Designing a two-helix minibinder against a polyketide cyclase

On this polyketide cyclase from a Deltaproteobacteria bacterium, the binder covers a surface in three parts: strands carrying several positive charges, a loop built around a proline, and a largely hydrophobic helical stretch. The binder has 70 residues, forming two helices joined by a loop.

Target sequence: MSFSDYHFTTHWKIQAAPEAIYRVLKDGHRYQEWWKPAYVRTEKIGEKKVRALVRALLPYTLKFTTELIREQPPRELELRSTGELEGRGLWVLTPDEGATDVHFYWDVRANKRLLRWLSFLLKPVFKRNHDWVMRQGEPLLQEEVRRRGG

Starting binder: GLEDLSDKQMEEFLERQEKAAEKIFKEIVAELKAKGISIASKEGKKYFRKEFIKRMAKALKKIHKEVAAQ

Computed backbone of the complex, before any changes:
Amino acid sequence: MSFSDYHFTTHWKIQAAPEAIYRVLKDGHRYQEWWKPAYVRTEKIGEKKVRALVRALLPYTLKFTTELIREQPPRELELRSTGELEGRGLWVLTPDEGATDVHFYWDVRANKRLLRWLSFLLKPVFKRNHDWVMRQGEPLLQEEVRRRGG
Amino acid sequence: GLEDLSDKQMEEFLERQEKAAEKIFKEIVAELKAKGISIASKEGKKYFRKEFIKRMAKALKKIHKEVAAQ
Repeated sequence: MSFSDYHFTTHWKIQAAPEAIYRVLKDGHRYQEWWKPAYVRTEKIGEKKVRALVRALLPYTLKFTTELIREQPPRELELRSTGELEGRGLWVLTPDEGATDVHFYWDVRANKRLLRWLSFLLKPVFKRNHDWVMRQGEPLLQEEVRRRGG
Repeated sequence: GLEDLSDKQMEEFLERQEKAAEKIFKEIVAELKAKGISIASKEGKKYFRKEFIKRMAKALKKIHKEVAAQ
């Protein structure tokens, strides 16, 4: 088991239909518009590819590219990550009495020497940073869905 | 805070932050080596954590000031 292999699960509850949430999550190039300050820049570099610069509380950034590799609207959205985080992400949206349970599964290897060193020495650095990013995302996603009329 | 930086200033700050982290990491590693202390040991990790946090806080304050002045 490598200190660089990470398996995160996140659960959000969003007051909106899965279709409205799915549209926001699929627009990865717009994360810089609403998921600040964590998503510093997102740039569309292909039909299904987005380059991201992400920051957190600790002194490193993560530069990675996501590619939409499977889409099953409005329930599942799977992405492949390459660059400083390599692996897979999966959004799963389950309706629940007028709201939606949103689960995100993030299975990645950190391909960044500094992060590997810091994670080994300052455990649990990457988990803390990831948790901070995801805690920011829930209310911001709720706001963005409302802003888009959902 | 960082929220008062433009997008361009923010990217400059983040780039300099990371370079500072790498430099400080290497400095602490060299110090532990000179002391004959393994960085993987309990003592080495404790020293690294203390010094890294301290030096990074100082560096980030300086970087923020310089980037914000641009």

All structures here are computed, and every verdict on binding is a prediction from a modeled interface, not a measurement. Each round mutates the best design so far and is compared with it. Mutations carry forward only when the variant ranks better.

Q: What happens when binder Leu14 in helix 1 and Lys45 in helix 2 both change to Phe?

A: The variant ranks far worse, with no reliable bound structure. Leu14 sits against target Val40, Arg55 and Thr61, and Lys45 against target Phe120. Rigid rings may fit these spots poorly, though either mutation could be responsible.

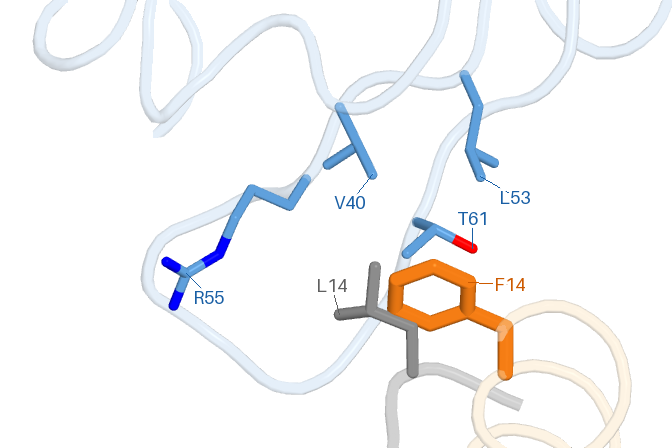
Leu14 to Phe near target Val40, Leu53, Arg55 and Thr61, with the old side chain gray, the new one orange and target residues blue. Here and below, any dashes link polar atoms that lie close in one sampled model; some don't hold up in repeat predictions, and the text doesn't count them.

Q: How about Phe25 to Leu in helix 1, with Ser38 to Asp in the loop?

A: This is predicted to bind more tightly and becomes the best design so far. Leu25 keeps the contact with target Trp117 but gives up Leu121, and position 38 has no lasting contact either way. The contacts do not explain the gain.

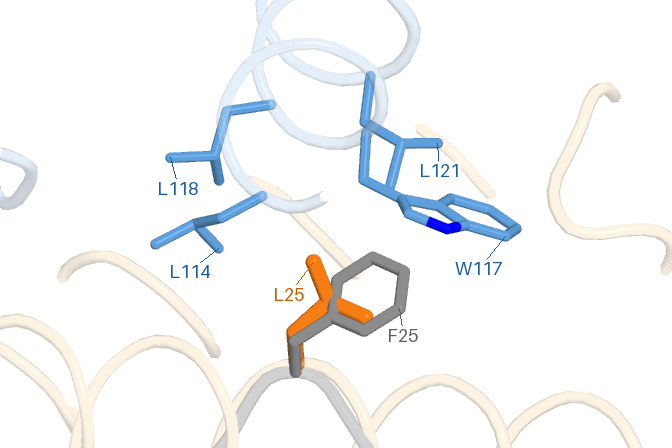
Phe25 to Leu near target Leu114, Trp117, Leu118 and Leu121.

Q: What do Gln17 to Met and Leu25 to Gly do in helix 1?

A: They bring a large predicted loss, and the binder's placement becomes uncertain. Gln17 rests on target Pro59. Glycine removes the side chain covering target Trp117 and tends to loosen helices, making it a plausible culprit.

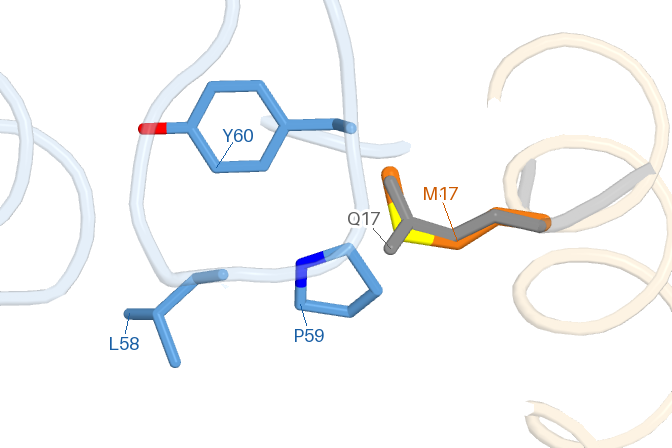
Gln17 to Met, overlaid on the earlier pose, near target Leu58, Pro59 and Tyr60.

Q: And Gln17 to Met with Glu18 to Ala next door?

A: This is predicted to bind far more weakly, again without a dependable pose. Glu18 hydrogen-bonds to target Thr61, forms a salt bridge with Lys112 and touches Leu114. Alanine cannot make those polar links, although Met17, shared with the previous round, is also a suspect.

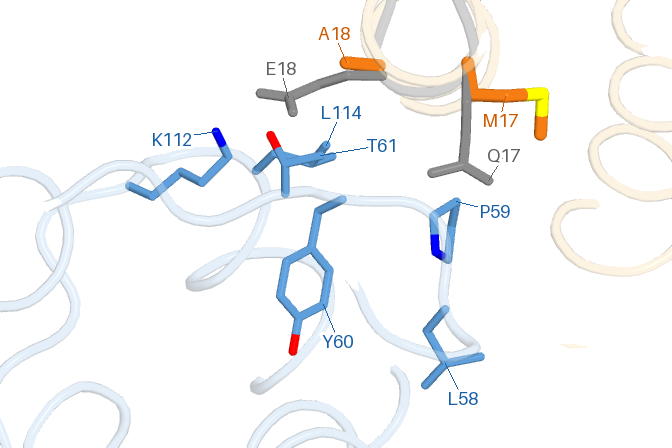
Glu18 to Ala and Gln17 to Met, overlaid on the earlier pose, near target Pro59, Thr61, Lys112 and Leu114.

Q: What about Glu11 to Arg and Glu18 to Leu in helix 1, plus Arg49 to Leu in helix 2?

A: They are expected to reduce affinity sharply, and no convincing complex emerges. Both glutamates lose the charge that pairs them with target Arg41 and Lys112, and Arg11 may repel Arg41. Binder Arg49's contact with target Leu122 is altered too.

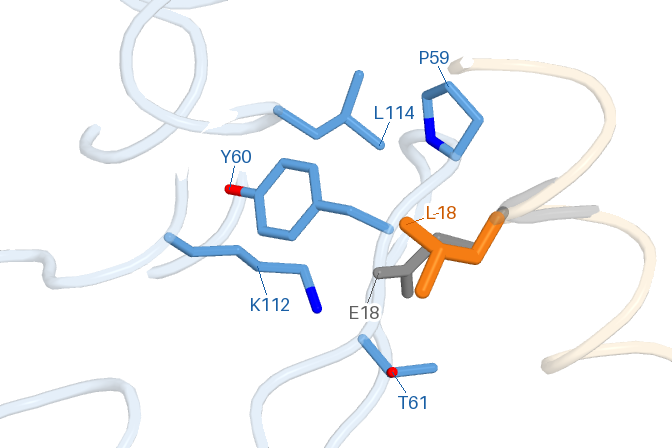
Glu18 to Leu, overlaid on the earlier pose, near target Tyr60, Thr61, Lys112 and Leu114.

Q: How do Glu18 to Tyr, Ala21 to Val and, in the loop, Ile39 to Tyr fare?

A: They rank far worse, with the pose unresolved. Position 18 loses its charge again. Bulk is also added where binder Ala21 meets target Pro59 and Leu114, and where Ile39 meets target Leu121, so crowding may contribute.

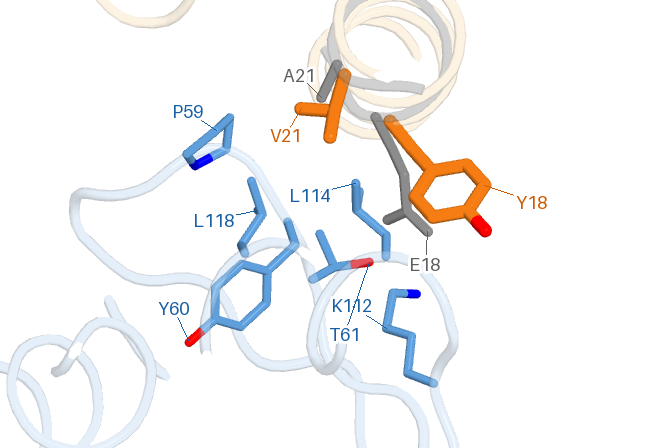
Glu18 to Tyr and Ala21 to Val, overlaid on the earlier pose, near target Pro59, Thr61, Lys112 and Leu114.

Q: What comes of Phe48 to Leu and Phe52 to Tyr in helix 2?

A: Binding is predicted to weaken greatly, and the pose is unreliable. Between them, the two rings cover target Pro59, Leu118, Leu121 and Leu122. Leucine offers less surface and tyrosine adds a hydroxyl, either of which could disturb this oily patch.

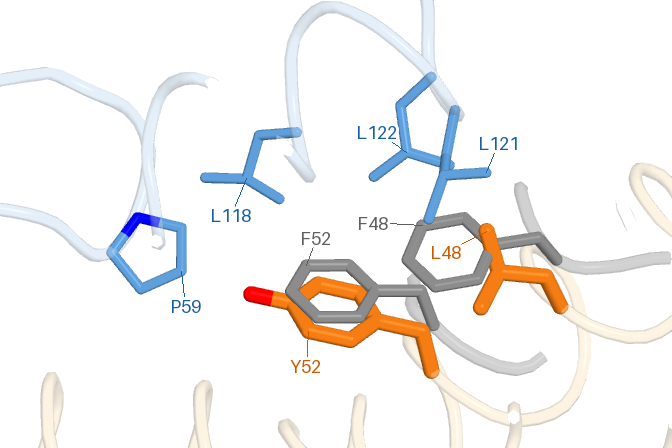
Phe52 to Tyr and Phe48 to Leu near target Pro59, Leu118, Leu121 and Leu122.

Q: What if Leu14 to Phe is paired with Ala40 to Asp in the loop?

A: The pair ranks worse. Phe14 still reaches target Val40, Arg55 and Thr61, and Asp40 still touches target Phe120. These unchanged partners leave the loss unexplained, though a carboxylate may sit poorly against a ring.

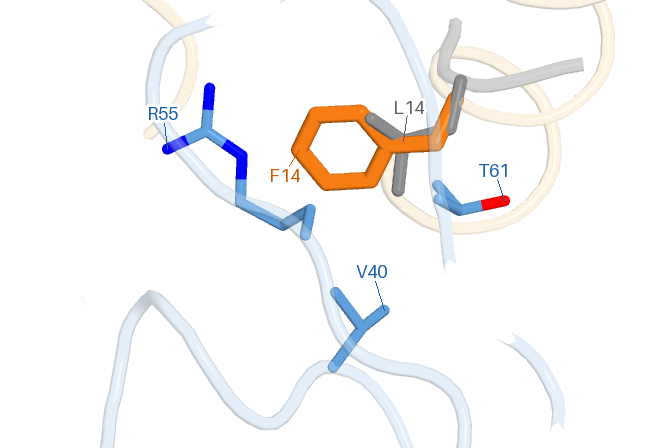
Leu14 to Phe near target Val40, Arg55 and Thr61.

Q: How about Glu11 to Tyr with Lys45 to Glu?

A: This is a predicted loss. Tyr11 trades a salt bridge with target Arg41 and contact with Leu53 for packing against Val40. Glu45 leaves target Phe120 and only grazes Leu121. Binder Asp7 also loses its bridge to target Lys36, so reduced charge pairing may be the cost.

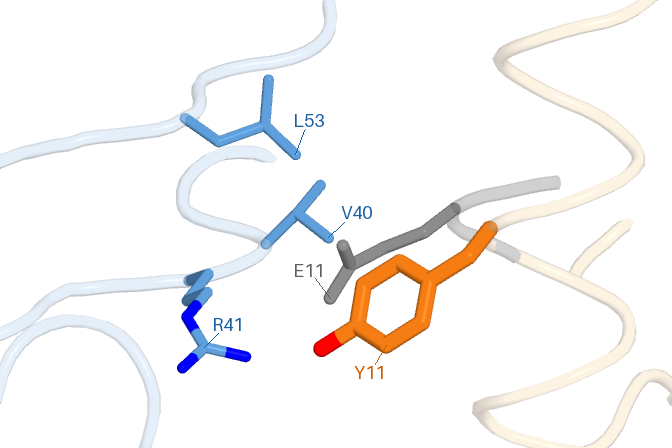
Glu11 to Tyr near target Val40, Arg41 and Leu53.

Q: What do Leu25 to Tyr and Phe48 to Glu do?

A: The variant is predicted to bind much more weakly and finds no trustworthy pose. Glu48 puts a charge where a ring lay on target Leu118, Leu121 and Leu122, which is probably costly. Tyr25's effect beside target Trp117 cannot be separated out.

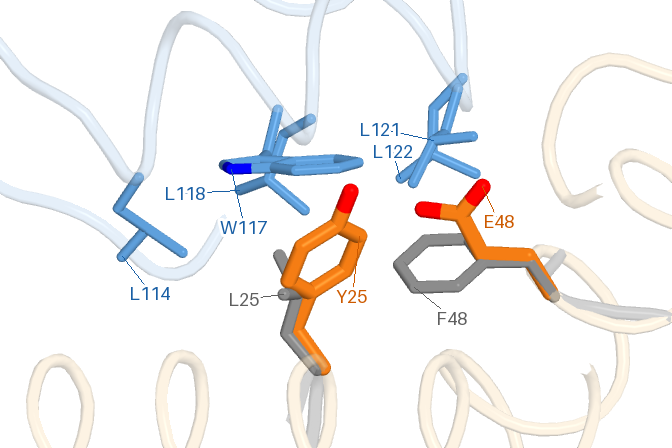
Phe48 to Glu and Leu25 to Tyr, overlaid on the earlier pose, near target Trp117, Leu118, Leu121 and Leu122.

Q: And Ala21 to Phe, Lys45 to Gln and Phe52 to Tyr together?

A: They are expected to reduce affinity. Phe21 adds target Leu118 to its contacts, but Tyr52 leaves Leu118 and Leu122, and Gln45 leaves Phe120. Binder Leu25, Ala40 and Phe48 each lose a partner, while Glu18 and Lys26 each gain one. The new ring may displace its neighbors' packing.

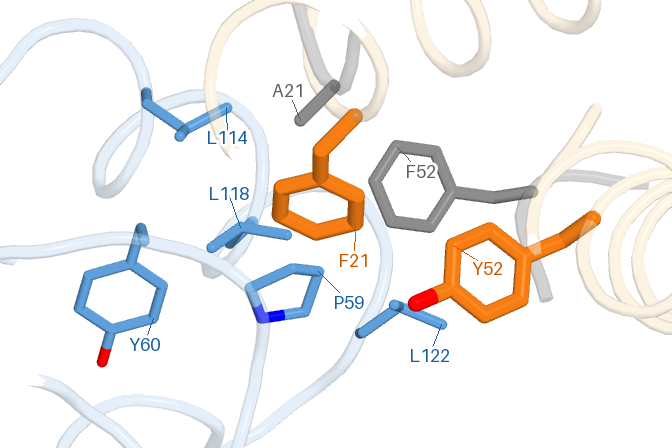
Ala21 to Phe and Phe52 to Tyr near target Pro59, Leu114, Leu118 and Leu122.

Q: What happens with Lys26 to Glu and Val29 to Phe, late in helix 1?

A: They are predicted to strengthen binding, and both are kept. Neither original residue holds a steady target contact. Now Glu26 forms a salt bridge with target Arg113, and Phe29 lies against Trp117 and Leu121. Both suit their surroundings and may share the credit.

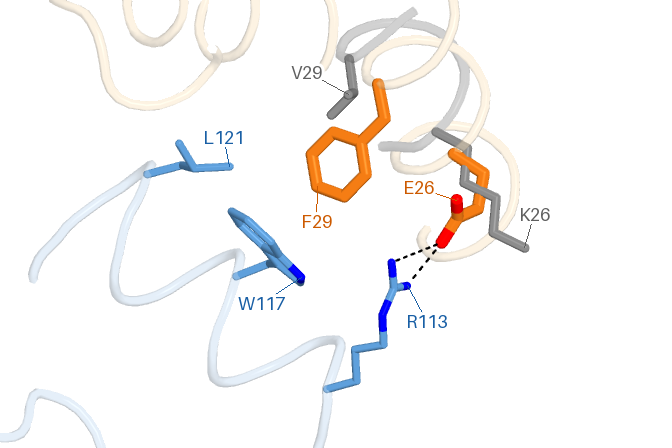
Val29 to Phe and Lys26 to Glu near target Arg113, Trp117 and Leu121.

Q: What about Phe13 to Tyr and Glu18 to Asp in helix 1, with Glu51 to Gln in helix 2?

A: This is a large predicted gain and the new best design so far. Tyr13 hydrogen-bonds to target Arg55, where Phe13 had no steady partner. The shorter Asp18 keeps target Lys112, adds a bridge to Lys63 and moves its hydrogen bonding from Thr61 to Tyr60, though it nears the like-charged Glu84. Position 51 stays off the interface.

The pose also shifts: binder Asp7 swaps target Lys36 for Arg41, Leu5's backbone bonds to Arg41, Met10 meets target Leu53, and Leu14 leaves target Val40 and Arg55. The richer polar network plausibly helps, but no mutation is tested alone.

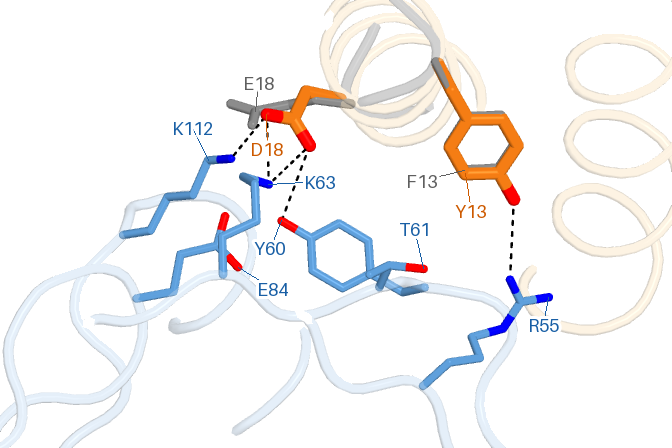
Glu18 to Asp and Phe13 to Tyr, with the old binder overlaid on the new pose, near target Arg55, Tyr60, Lys63, Glu84 and Lys112.

Q: How does Leu2 to Asp, in the N-terminal tail, fare with Phe52 to Tyr?

A: It ranks far worse. Leu2 only brushes the target, whereas Asp2 bridges to target Arg55, and Tyr52 stays on Leu118. But the binder shifts, and its Leu5, Asp7 and Met10 lose their hold on target Arg41 and Leu53, which may outweigh the new contacts.

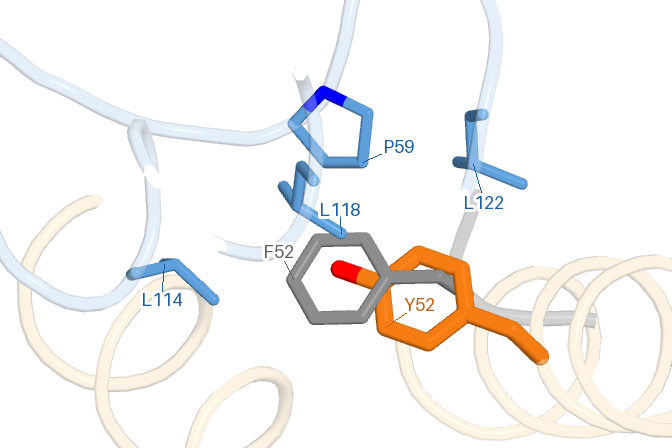
Phe52 to Tyr near target Pro59, Leu114, Leu118 and Leu122.

Q: What follows from Leu5 to Arg in the tail and Ala21 to Gly?

A: Predicted affinity falls steeply. Arg5 loses the backbone bond to target Arg41, perhaps through repulsion, and Gly21 hardly reaches target Leu114. The pose moves: binder Glu11 takes over Arg41 and Leu53 from Asp7 and Met10, and Tyr13 releases target Arg55.

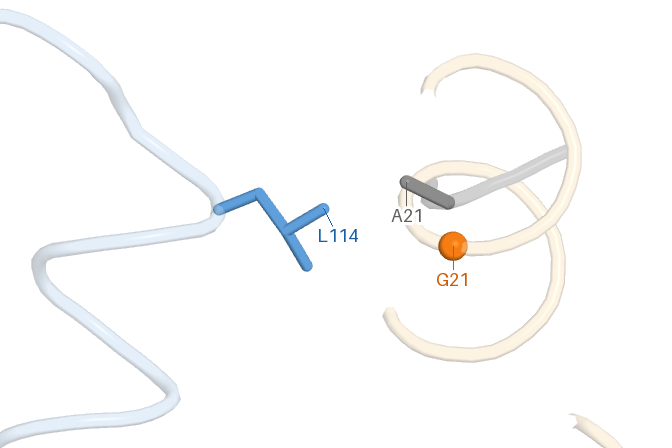
Ala21 to Gly beside target Leu114.

Q: What about Leu2 to Phe, Tyr13 to Phe and Phe29 to Tyr?

A: The variant is predicted to bind far more weakly. Phe2 just skims target Arg55, Phe13 lacks the hydroxyl to bond with it, and Tyr29 comes away from target Trp117 and Leu121. Bridges to target Lys63 and Arg113 vanish too. A hydroxyl seems useful at 13 and unwelcome at 29.

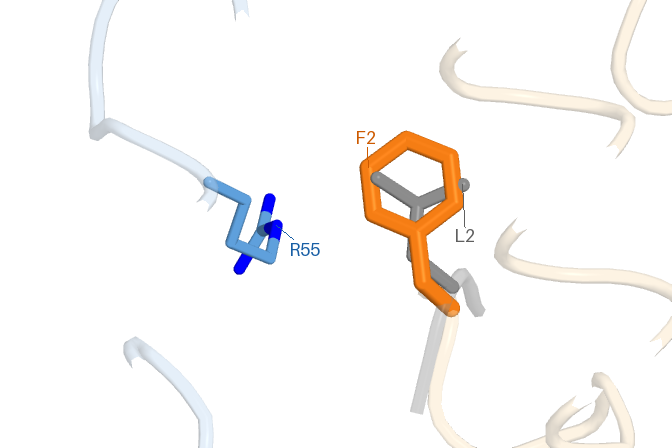
Leu2 to Phe, with the old binder overlaid on the new pose, beside target Arg55.

Q: And Asp18 to Tyr with Ala40 to Ile?

A: The result is a large predicted loss. Ile40 stays on target Phe120, but Tyr18 exchanges links to Tyr60, Lys63 and Lys112 for packing against Leu114. Bonds to target Arg55 and Arg113 also break. As in earlier rounds, removing this acid appears costly.

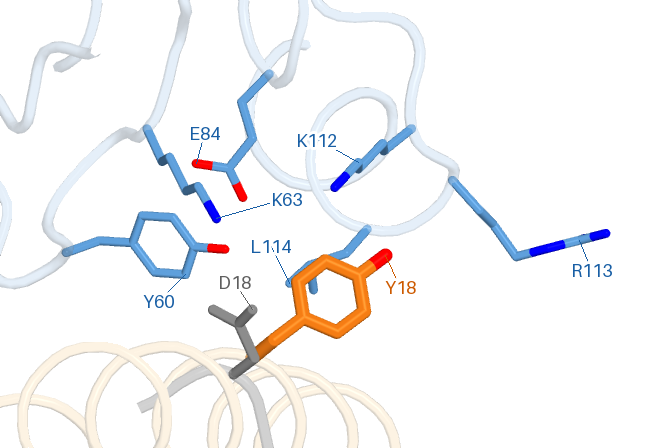
Asp18 to Tyr near target Tyr60, Lys63, Glu84, Lys112, Arg113 and Leu114.

Q: What do Leu5 to Ile, Leu14 to Glu and Glu22 to Gln do?

A: They rank far worse, leaving no credible pose. In helix 1, Glu14 puts a charge where leucine nestles against target Leu53, Thr61 and Lys63, and Gln22 cannot form Glu22's salt bridge with target Arg113. Either may matter more than the conservative change in the tail.

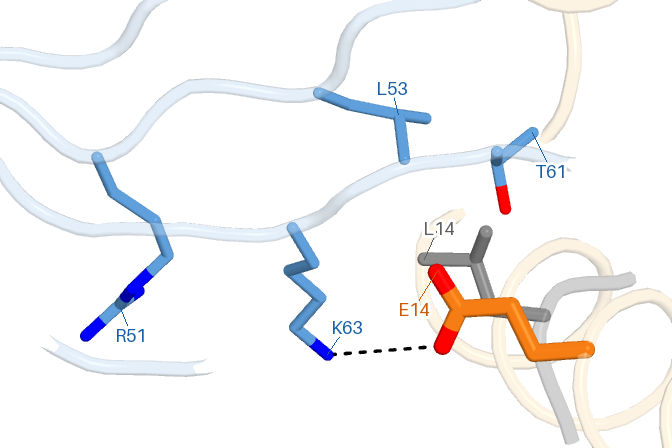
Leu14 to Glu near target Arg51, Leu53, Thr61 and Lys63.

The best design overall comes from round 13. It carries Phe13 to Tyr, Glu18 to Asp, Phe25 to Leu, Lys26 to Glu, Val29 to Phe, Ser38 to Asp and Glu51 to Gln. It ranks far better than the start, with a confidently modeled interface.

Final binder: GLEDLSDKQMEEYLERQDKAAEKILEEIFAELKAKGIDIASKEGKKYFRKQFIKRMAKALKKIHKEVAAQ

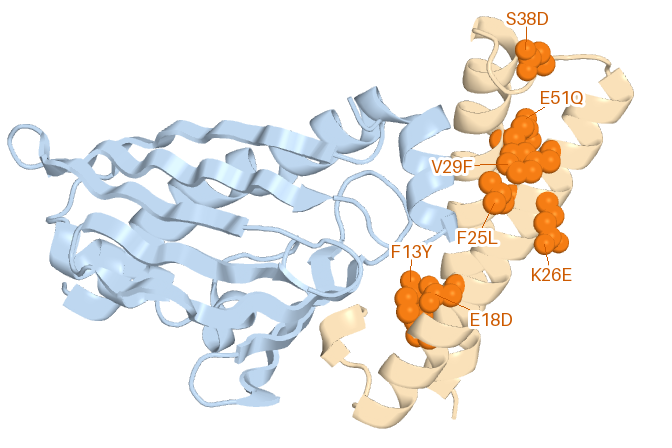
The final complex, with the target pale blue, the binder pale orange and side chains that differ from the start as orange spheres.

For this target, the predictions favor acids facing its positive charges: binder Asp7 at target Arg41, Asp18 between Lys63 and Lys112, and Glu22 at Arg113, with binder Tyr13 hydrogen-bonding to target Arg55. Elsewhere they favor hydrophobic side chains. Binder Met10 and Leu14 cover target Leu53, and a small Ala21 meets target Leu114. Binder Leu25, Phe29, Phe48 and Phe52 spread over target Trp117, Leu118, Leu121 and Leu122, while binder Ile53, Met56, Ala57 and Leu60 gather around target Pro59.

The predictions argue against removing the acid at binder position 18, placing charges at 14 or 48, adding hydroxyls at 29 or 52, and putting glycine in helix 1. Since mutations always come in groups here, each of these preferences is an inference.